The target is a 2Fe-2S ferredoxin-type domain-containing protein from Oceanospirillales.

Target sequence: MTEVTLQLDDTPVATLPAHTEKSLFETLTDAGILLRKACINGACGVCRCRLNSGAVDYRGRRPYGLNDNEQADGWILPCIAYPKTDLKLMLLRRQTPK

Starting binder sequence: PSLRELVKEILNSDEESVERYRSELAEYASEEDLEGLLSMVYNFFYYRKKGDIEASNFIKEQIYLLVEKIEAQ

Predicted structure:
């Protein structure tokens, strides 16, 4: 299990340890950062955020919830994304409080 | 009708008809589940229109998995 740095640039601003063997969604959840979700398999796109730097690995899955333009603009799907490098994320879509 | 029956009806219709079902779907699902369900329905029609059968079938499967989750709540 290789550790990398996950930097959040907004909502919240934070720096977290992450591991190449855990999805970004799981890492964020374990840190108390609850992203909006509906599916967990990349089909819906609800969990999306922006990748400002670094690279992710979808482990052979297609991010069907993002069209080509969204992917080109840097949107990723944390539910199926695993970090390959140190990452910088922004525009997290967090769950609405009750 | 059940949520499953409603979703089956939607998937057998067309993309232009999907929005008409939004208010009905909202009666079954949370805001997040509704967003996810509608997103996948539009993705299904998008890939079907492009002739990407593998993608459209995958999305259809994921739609029904979400329906099962909602019905179980």
């Amino acid at each position: 299990m290789t550790e990398v740095t996950l930097q959040l640039d907004d909502t919240p601003v934070a720096t977290l340890p992450a591991h190449t063997e855990k999805s970004l969604f799981e890492t964020l959840t374990d840190a108390g950062i609850l992203l909006r979700k509906a599916c967990i398999n990349g089909a819906c796109g609800v969990c999306r955020c922006r990748l400002n730097s670094g690279a992710v690995d979808y482990r052979g899955r297609r991010p069907y919830g993002l069209n080509d333009n969204e992917q080109a603009d840097g949107w990723i799907l944390p539910c199926i994304a695993y970090p390959k490098t140190d990452l910088k994320l922004m525009l997290l879509r967090r769950q609405t409080p009750k | 009708p059940s949520l499953r029956e409603l979703v089956k009806e939607i998937l057998n219709s067309d993309e232009e008809s999907v929005e008409r079902y939004r208010s009905e779907l909202a009666e079954y699902a949370s805001e997040e589940d509704l967003e996810g369900l509608l997103s996948m329905v539009y993705n299904f029609f998008y890939y079907r229109k492009k002739g990407d059968i593998e993608a459209s079938n995958f999305i259809k499967e994921q739609i029904y998995l979400l329906v099962e989750k909602i019905e179980a709540q």

All structures and effects described here are computed predictions, and none has been measured by experiment.

## Variant 1: S39R

Binder S39, in helix 3, hydrogen bonds to the backbone of target C44. Changing it to arginine is predicted to stabilize the complex greatly, and S39R becomes the working design. Arginine keeps that bond, adds one to the backbone of target G65, lies against C44 and G45, and forms a salt bridge with E70. Nearby, binder E35 gains a salt bridge to target R48. These links probably outweigh the cost of placing another positive charge near R48.

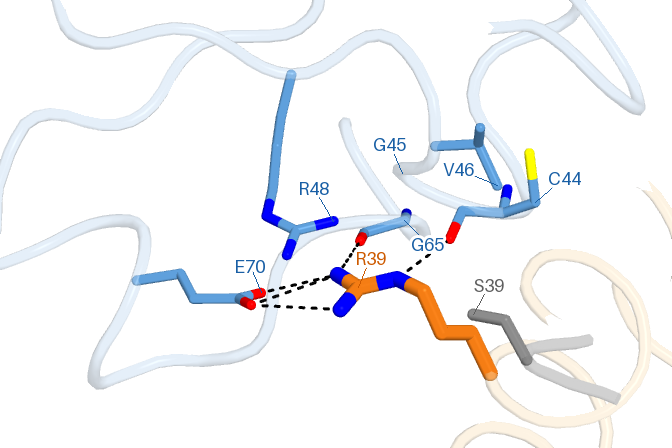
Binder change S39R, with the old side chain in gray, the new one in orange, and target residues including C44, G65 and E70 in blue. These views use one predicted model apiece and draw its polar contacts as dashes; the text counts only contacts that most of the models share.

## Variant 2: Y46D+Q62K

Binder Y46 hydrogen bonds to target D68, while binder Q62, in helix 4, hydrogen bonds to target N41 and rests against N41 and A43. Together, Y46D+Q62K is predicted to stabilize the complex, and both changes are kept. Both hydrogen bonds disappear, though the lysine retains the packing. Elsewhere, binder Y47 bonds to the backbone of target Y64 and binder I59 meets target A43. The benefit may be indirect and cannot be assigned to either change.

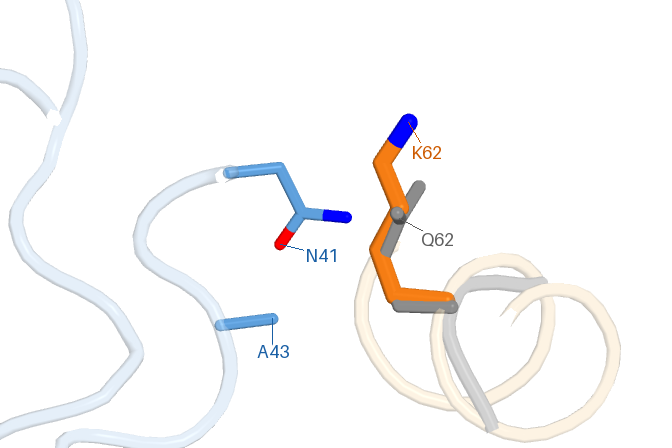
Q62K beside target N41 and A43.

## Variant 3: L65Q

Binder L65, in helix 4, only grazes target N41. Glutamine here is predicted to destabilize the complex, so leucine stays. The new side chain grazes N41 just as lightly, and the contacts do not explain the loss.

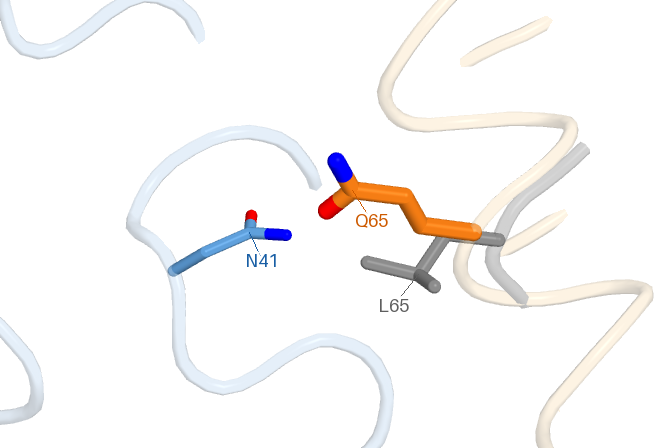
L65Q with target N41.

## Variant 4: A55T

A55T enlarges a helix 4 residue that sits against target Y64. Predicted stability is about the same, and alanine is retained. Threonine still meets Y64, although some other contacts lapse, including the salt bridge from binder D52 to target R62. That bridge may therefore contribute little.

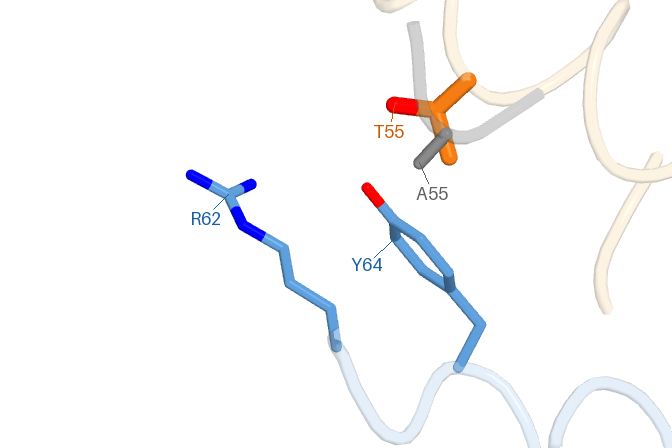
A55T near target R62 and Y64.

## Variant 5: G36R

Binder G36, in helix 3, lies just within reach of target A38, C44 and V46. G36R is predicted to destabilize the complex severely and is set aside. Arginine presses against C44 and V46, but binder E32, E35 and L66 lose their contacts with target R36, R48 and A38, respectively. Glycine, having no side chain, probably allows a close approach that a bulky residue disturbs.

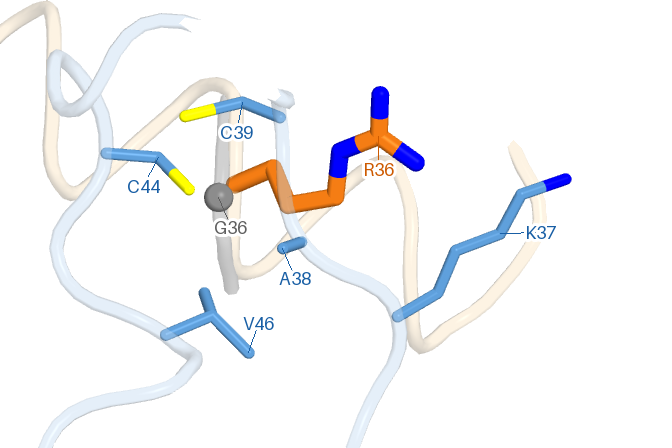
G36R among target A38, C44 and V46.

## Variant 6: L65V

Valine shortens binder L65, which brushes target N41. The change is predicted to leave stability essentially unaltered and is not adopted. Valine has no lasting contact with the target, suggesting that the touch on N41 is dispensable.

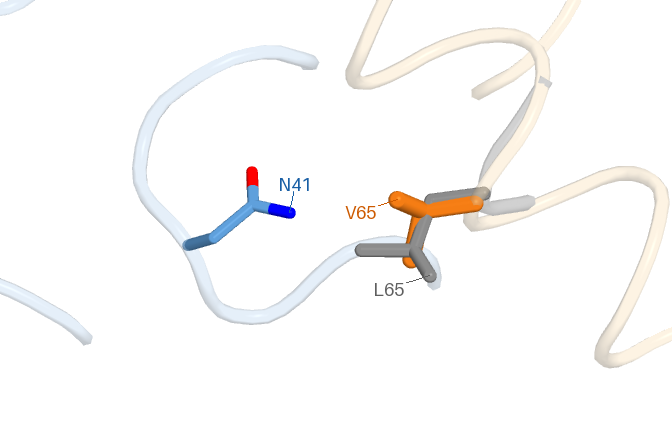
L65V alongside target N41.

## Variant 7: R39K

Binder R39 bonds to the backbones of target C44 and G65 and pairs with E70. Lysine in its place is predicted to destabilize the complex, and the working design keeps arginine. The salt bridge and the G65 bond survive, but the C44 bond does not. Charge alone seems insufficient: arginine's branched guanidinium group can donate hydrogen bonds across a wider span than lysine's single amine.

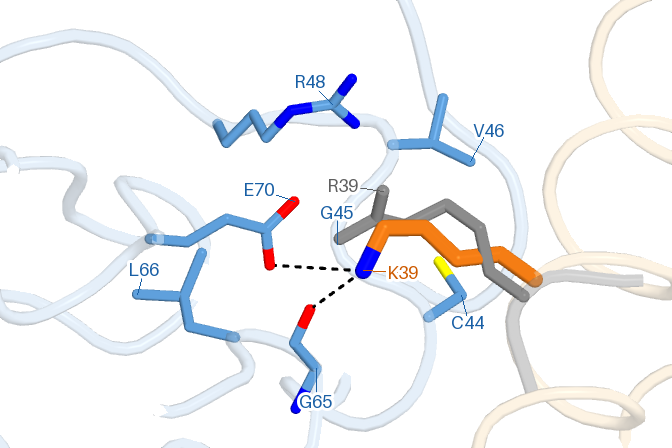
R39K with target C44, G65 and E70.

## Variant 8: G36Y+K62Y

Tyrosines replace binder G36, which skims target A38, C44 and V46, and binder K62, which rests on target N41 and A43. The pair is predicted to destabilize the complex greatly and is dropped. The binder cannot be placed reliably, so no new contacts can be described. Crowding at position 36 would agree with G36R, but K62Y may also contribute.

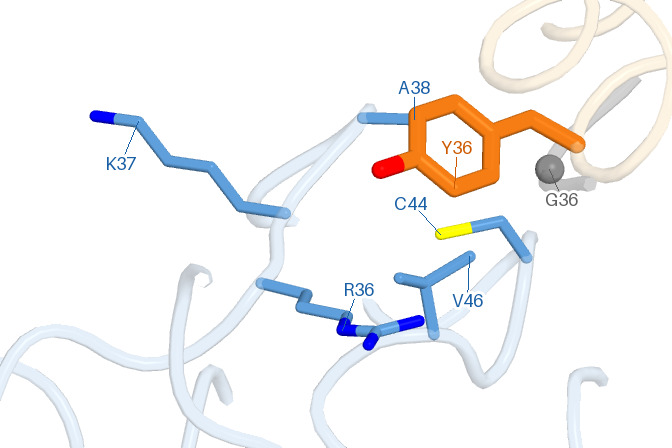
G36Y near target A38, C44 and V46.

## Variant 9: E54Q

Binder E54, in helix 4, makes only glancing contact with target Y64. Its neutral counterpart, glutamine, is predicted to stabilize the complex, and E54Q joins the working design. The contact remains marginal. Removing a negative charge at the edge of the interface may help, but the contacts supply no explanation.

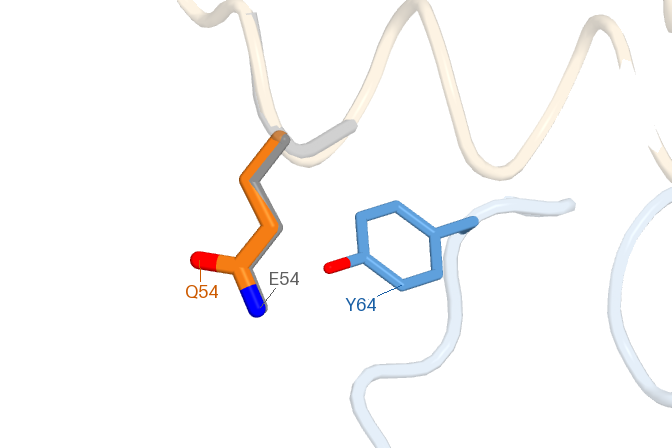
E54Q beside target Y64.

## Variant 10: L65R

L65R puts a positive charge where the binder's leucine lightly touches target N41. The complex is predicted to be about as stable as before, so the change is not carried forward. Arginine also merely brushes N41 and apparently finds no useful partner, although binder F58 gains contact with target A43.

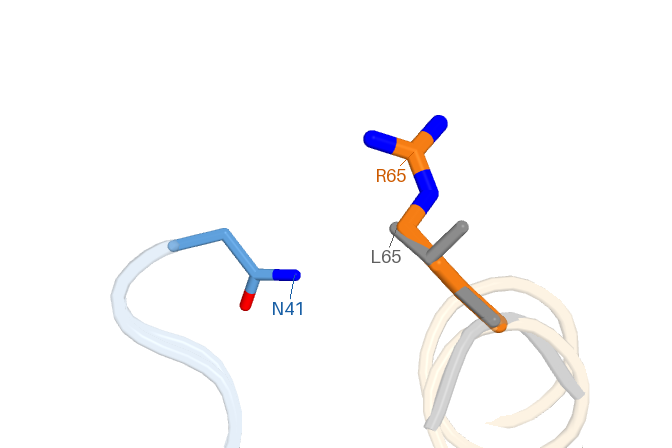
L65R next to target N41.

## Variant 11: E35W

Binder E35, in helix 3, forms salt bridges with target R36, R48 and R93 and lies against V46. Tryptophan is predicted to destabilize the complex sharply, and glutamate stays. The indole ring leans on R36, but the salt bridges and the V46 contact are gone. The likely cost is leaving a cluster of arginines without its negative partner.

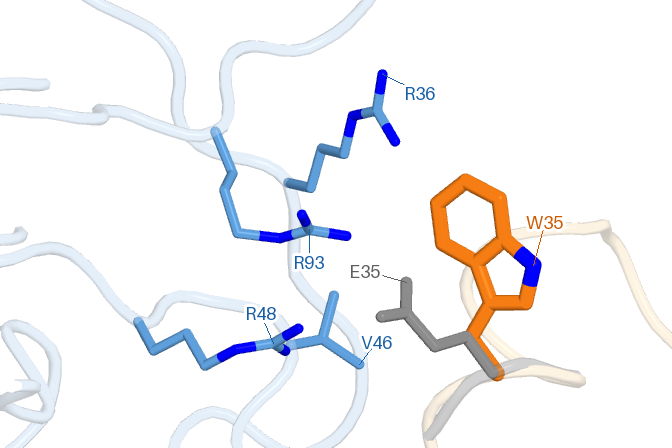
E35W with target R36, V46, R48 and R93.

## Variant 12: S13G+E32R

Binder S13 lies in a loop with no persistent target contact, whereas binder E32, in helix 3, rests against target R36. S13G+E32R is predicted to destabilize the complex strongly and is discarded. The new arginine still touches R36, bringing like charges together, while binder E31 picks up a salt bridge to it. Repulsion is a plausible cause, though extra loop flexibility from glycine cannot be excluded.

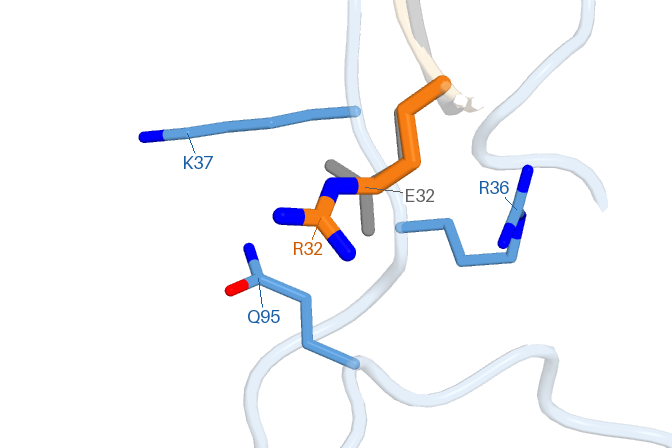
E32R near target R36, K37 and Q95.

## Variant 13: R39D

R39D reverses the charge of the binder arginine that links target C44, G65 and E70. It is predicted to destabilize the complex greatly, so arginine remains. Aspartate touches C44 and bonds to the backbone of target G45, but loses the links to G65 and E70. Salt bridges from binder E35 to target R48 and binder K50 to target D68 also break. Aspartate appears too short for this site, and its charge is unsuited to E70.

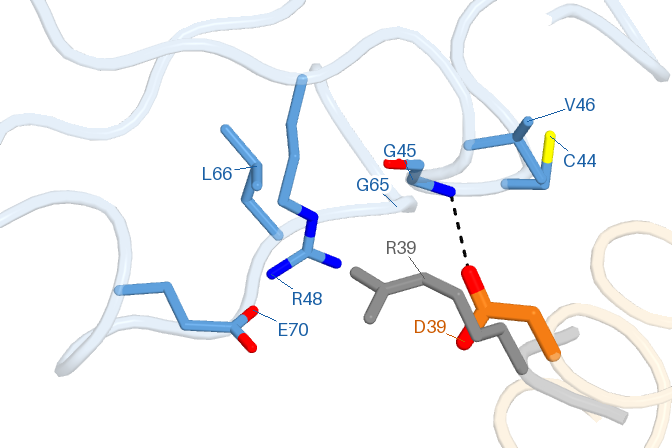
R39D among target C44, G45, R48 and E70.

## Variant 14: N43A

Binder N43, in helix 3, hydrogen bonds to the backbone of target Y64. Trimming it to alanine has no appreciable predicted effect on stability, and the working design is unchanged. Alanine makes no sustained target contact. The lost bond may be worth little because its partners can bond to water instead.

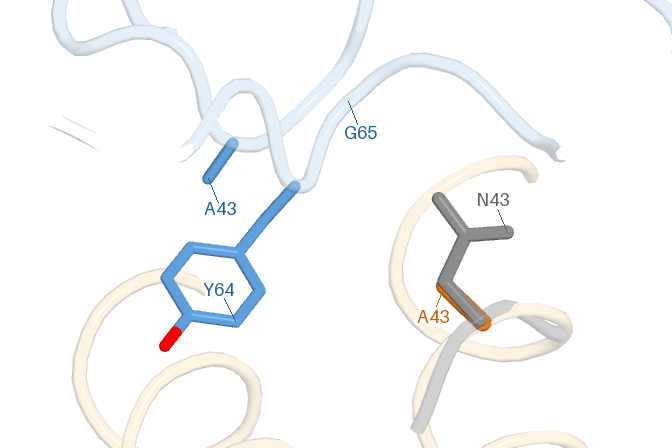
Binder N43A with target A43, Y64 and G65.

## Variant 15: I59T

Binder I59, in helix 4, sits against target A43 and Y64. The smaller, more polar threonine is predicted to stabilize the complex and enters the working design. It has no regular contact with the target, but neighboring binder F58 now reaches target A43. A smaller residue may let that ring settle closer, although the same contact appears with L65R without benefit.

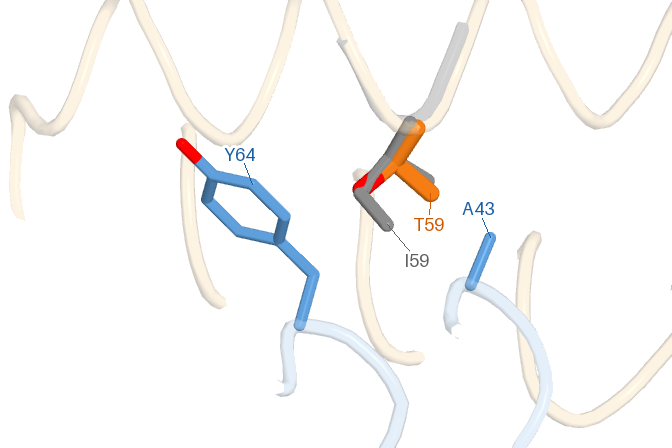
I59T beside target A43 and Y64.

## Variant 16: E35D+L66M

Binder E35 pairs with target R36, R48 and R93, and binder L66, in helix 4, touches target A38. E35D+L66M is predicted to destabilize the complex, and neither change is kept. Aspartate holds R36 and R93 but loses R48, while methionine contacts target A38 and C39. The shorter acid probably cannot span all the arginines, though its effect is not separated from that of L66M.

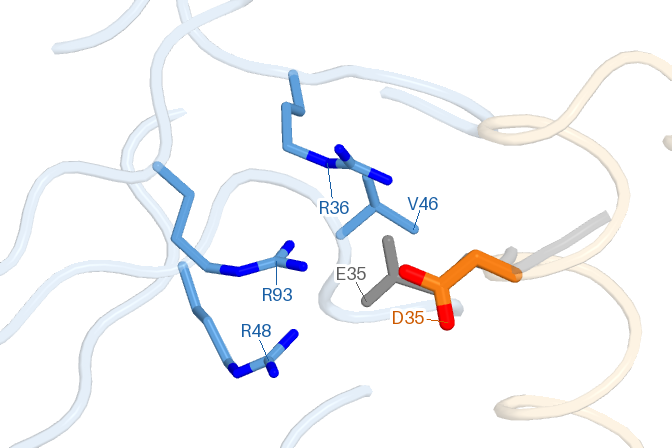
E35D facing target R36, R48 and R93.

## Variant 17: E31W+N43Y

In the working design, binder E31 in helix 3 grazes target R36, and binder N43 now only skims target A43, Y64 and G65. Introducing E31W+N43Y is predicted to destabilize the complex, so both are left out. Tryptophan finds no steady partner. Tyrosine lies against target G65 and L66 and hydrogen bonds to E70 and the G65 backbone, but binder E35 loses its salt bridge to target R36. That loss, which either change could cause, may outweigh the added contacts.

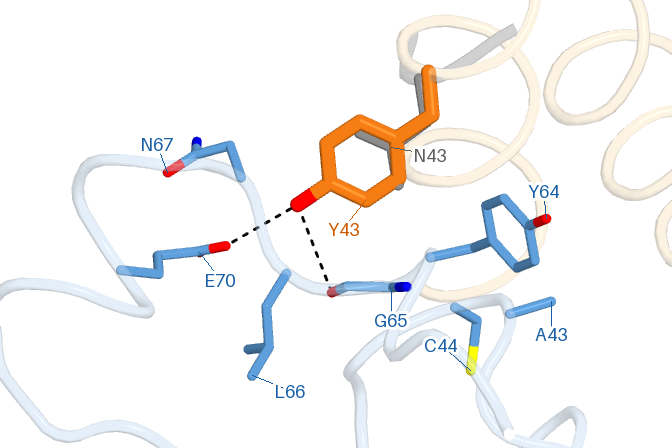
N43Y near target G65, L66 and E70.

## Variant 18: Y47F

Binder Y47, in helix 3, lies against target Y64 and hydrogen bonds to its backbone. Removing the hydroxyl through Y47F is predicted neither to stabilize nor to destabilize the complex appreciably, and tyrosine stays. Phenylalanine loses the bond but preserves the packing, so the ring probably matters more than the hydroxyl.

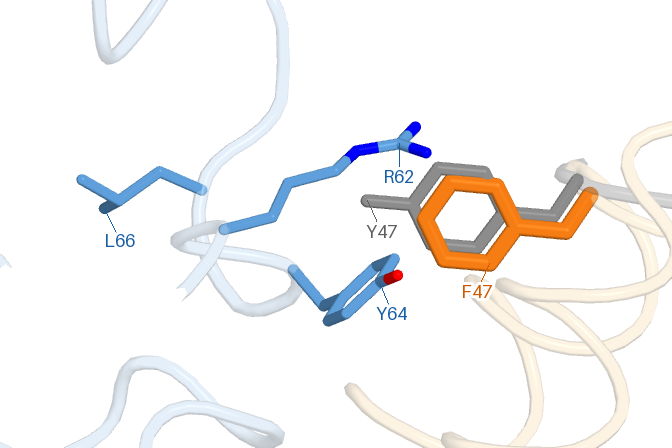
Y47F with target R62, Y64 and L66.

## Variant 19: L65T

Threonine replaces binder L65 at its faint contact with target N41. Predicted stability hardly moves, and leucine is retained. Threonine makes no consistent target contact, and a new hydrogen bond between binder Q54 and target Y64 brings no evident net gain.

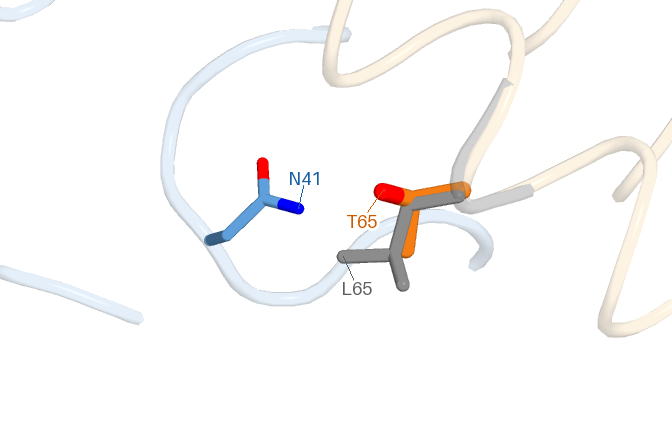
L65T near target N41.

## What the predictions favor

The best design is S39R+Y46D+E54Q+I59T+Q62K, a combination predicted to stabilize the complex greatly relative to the starting binder.

Final binder sequence: PSLRELVKEILNSDEESVERYRSELAEYASEEDLEGLLRMVYNFFDYRKKGDIQASNFTKEKIYLLVEKIEAQ

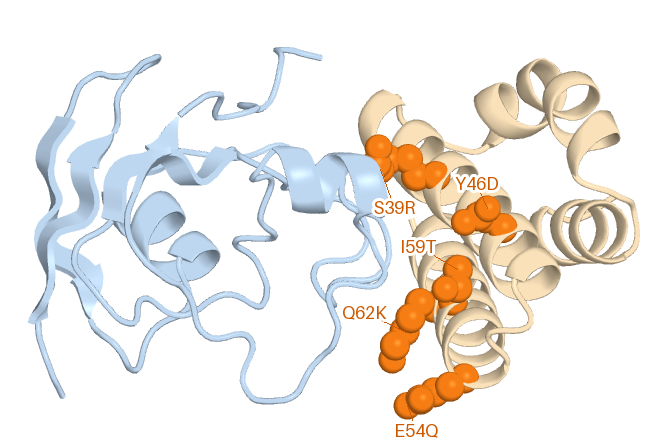
The whole final complex, with the target in pale blue, the binder in pale orange, and side chains that differ from the start as orange spheres.

The predictions favor a binder whose helix 3 matches the charges on the target's loops with side chains of sufficient reach. Binder position 39 prefers arginine, which joins target E70 to the backbones of C44 and G65. Position 35 prefers glutamate, which spans target R36, R48 and R93. Between them, glycine at position 36 appears to allow a close fit.

Around this center, binder M40 covers target A43 and C44, while the rings of binder Y47 and F58 and the small A55 meet target Y64. Glutamine is favored at binder position 54 and threonine at 59, though neither makes substantial contact. Binder D46 and K62 are supported only as a pair. Position 43 tolerates alanine, 47 tolerates phenylalanine, and 65 accepts valine, arginine or threonine but fares worse with glutamine.

The predictions argue against removing the charge at binder position 35 or shortening the side chain at 39, and especially against an acid at 39 or bulk at 36. Paired changes also cast doubt on a shorter acid at 35 and on a positive charge at 32, beside target R36.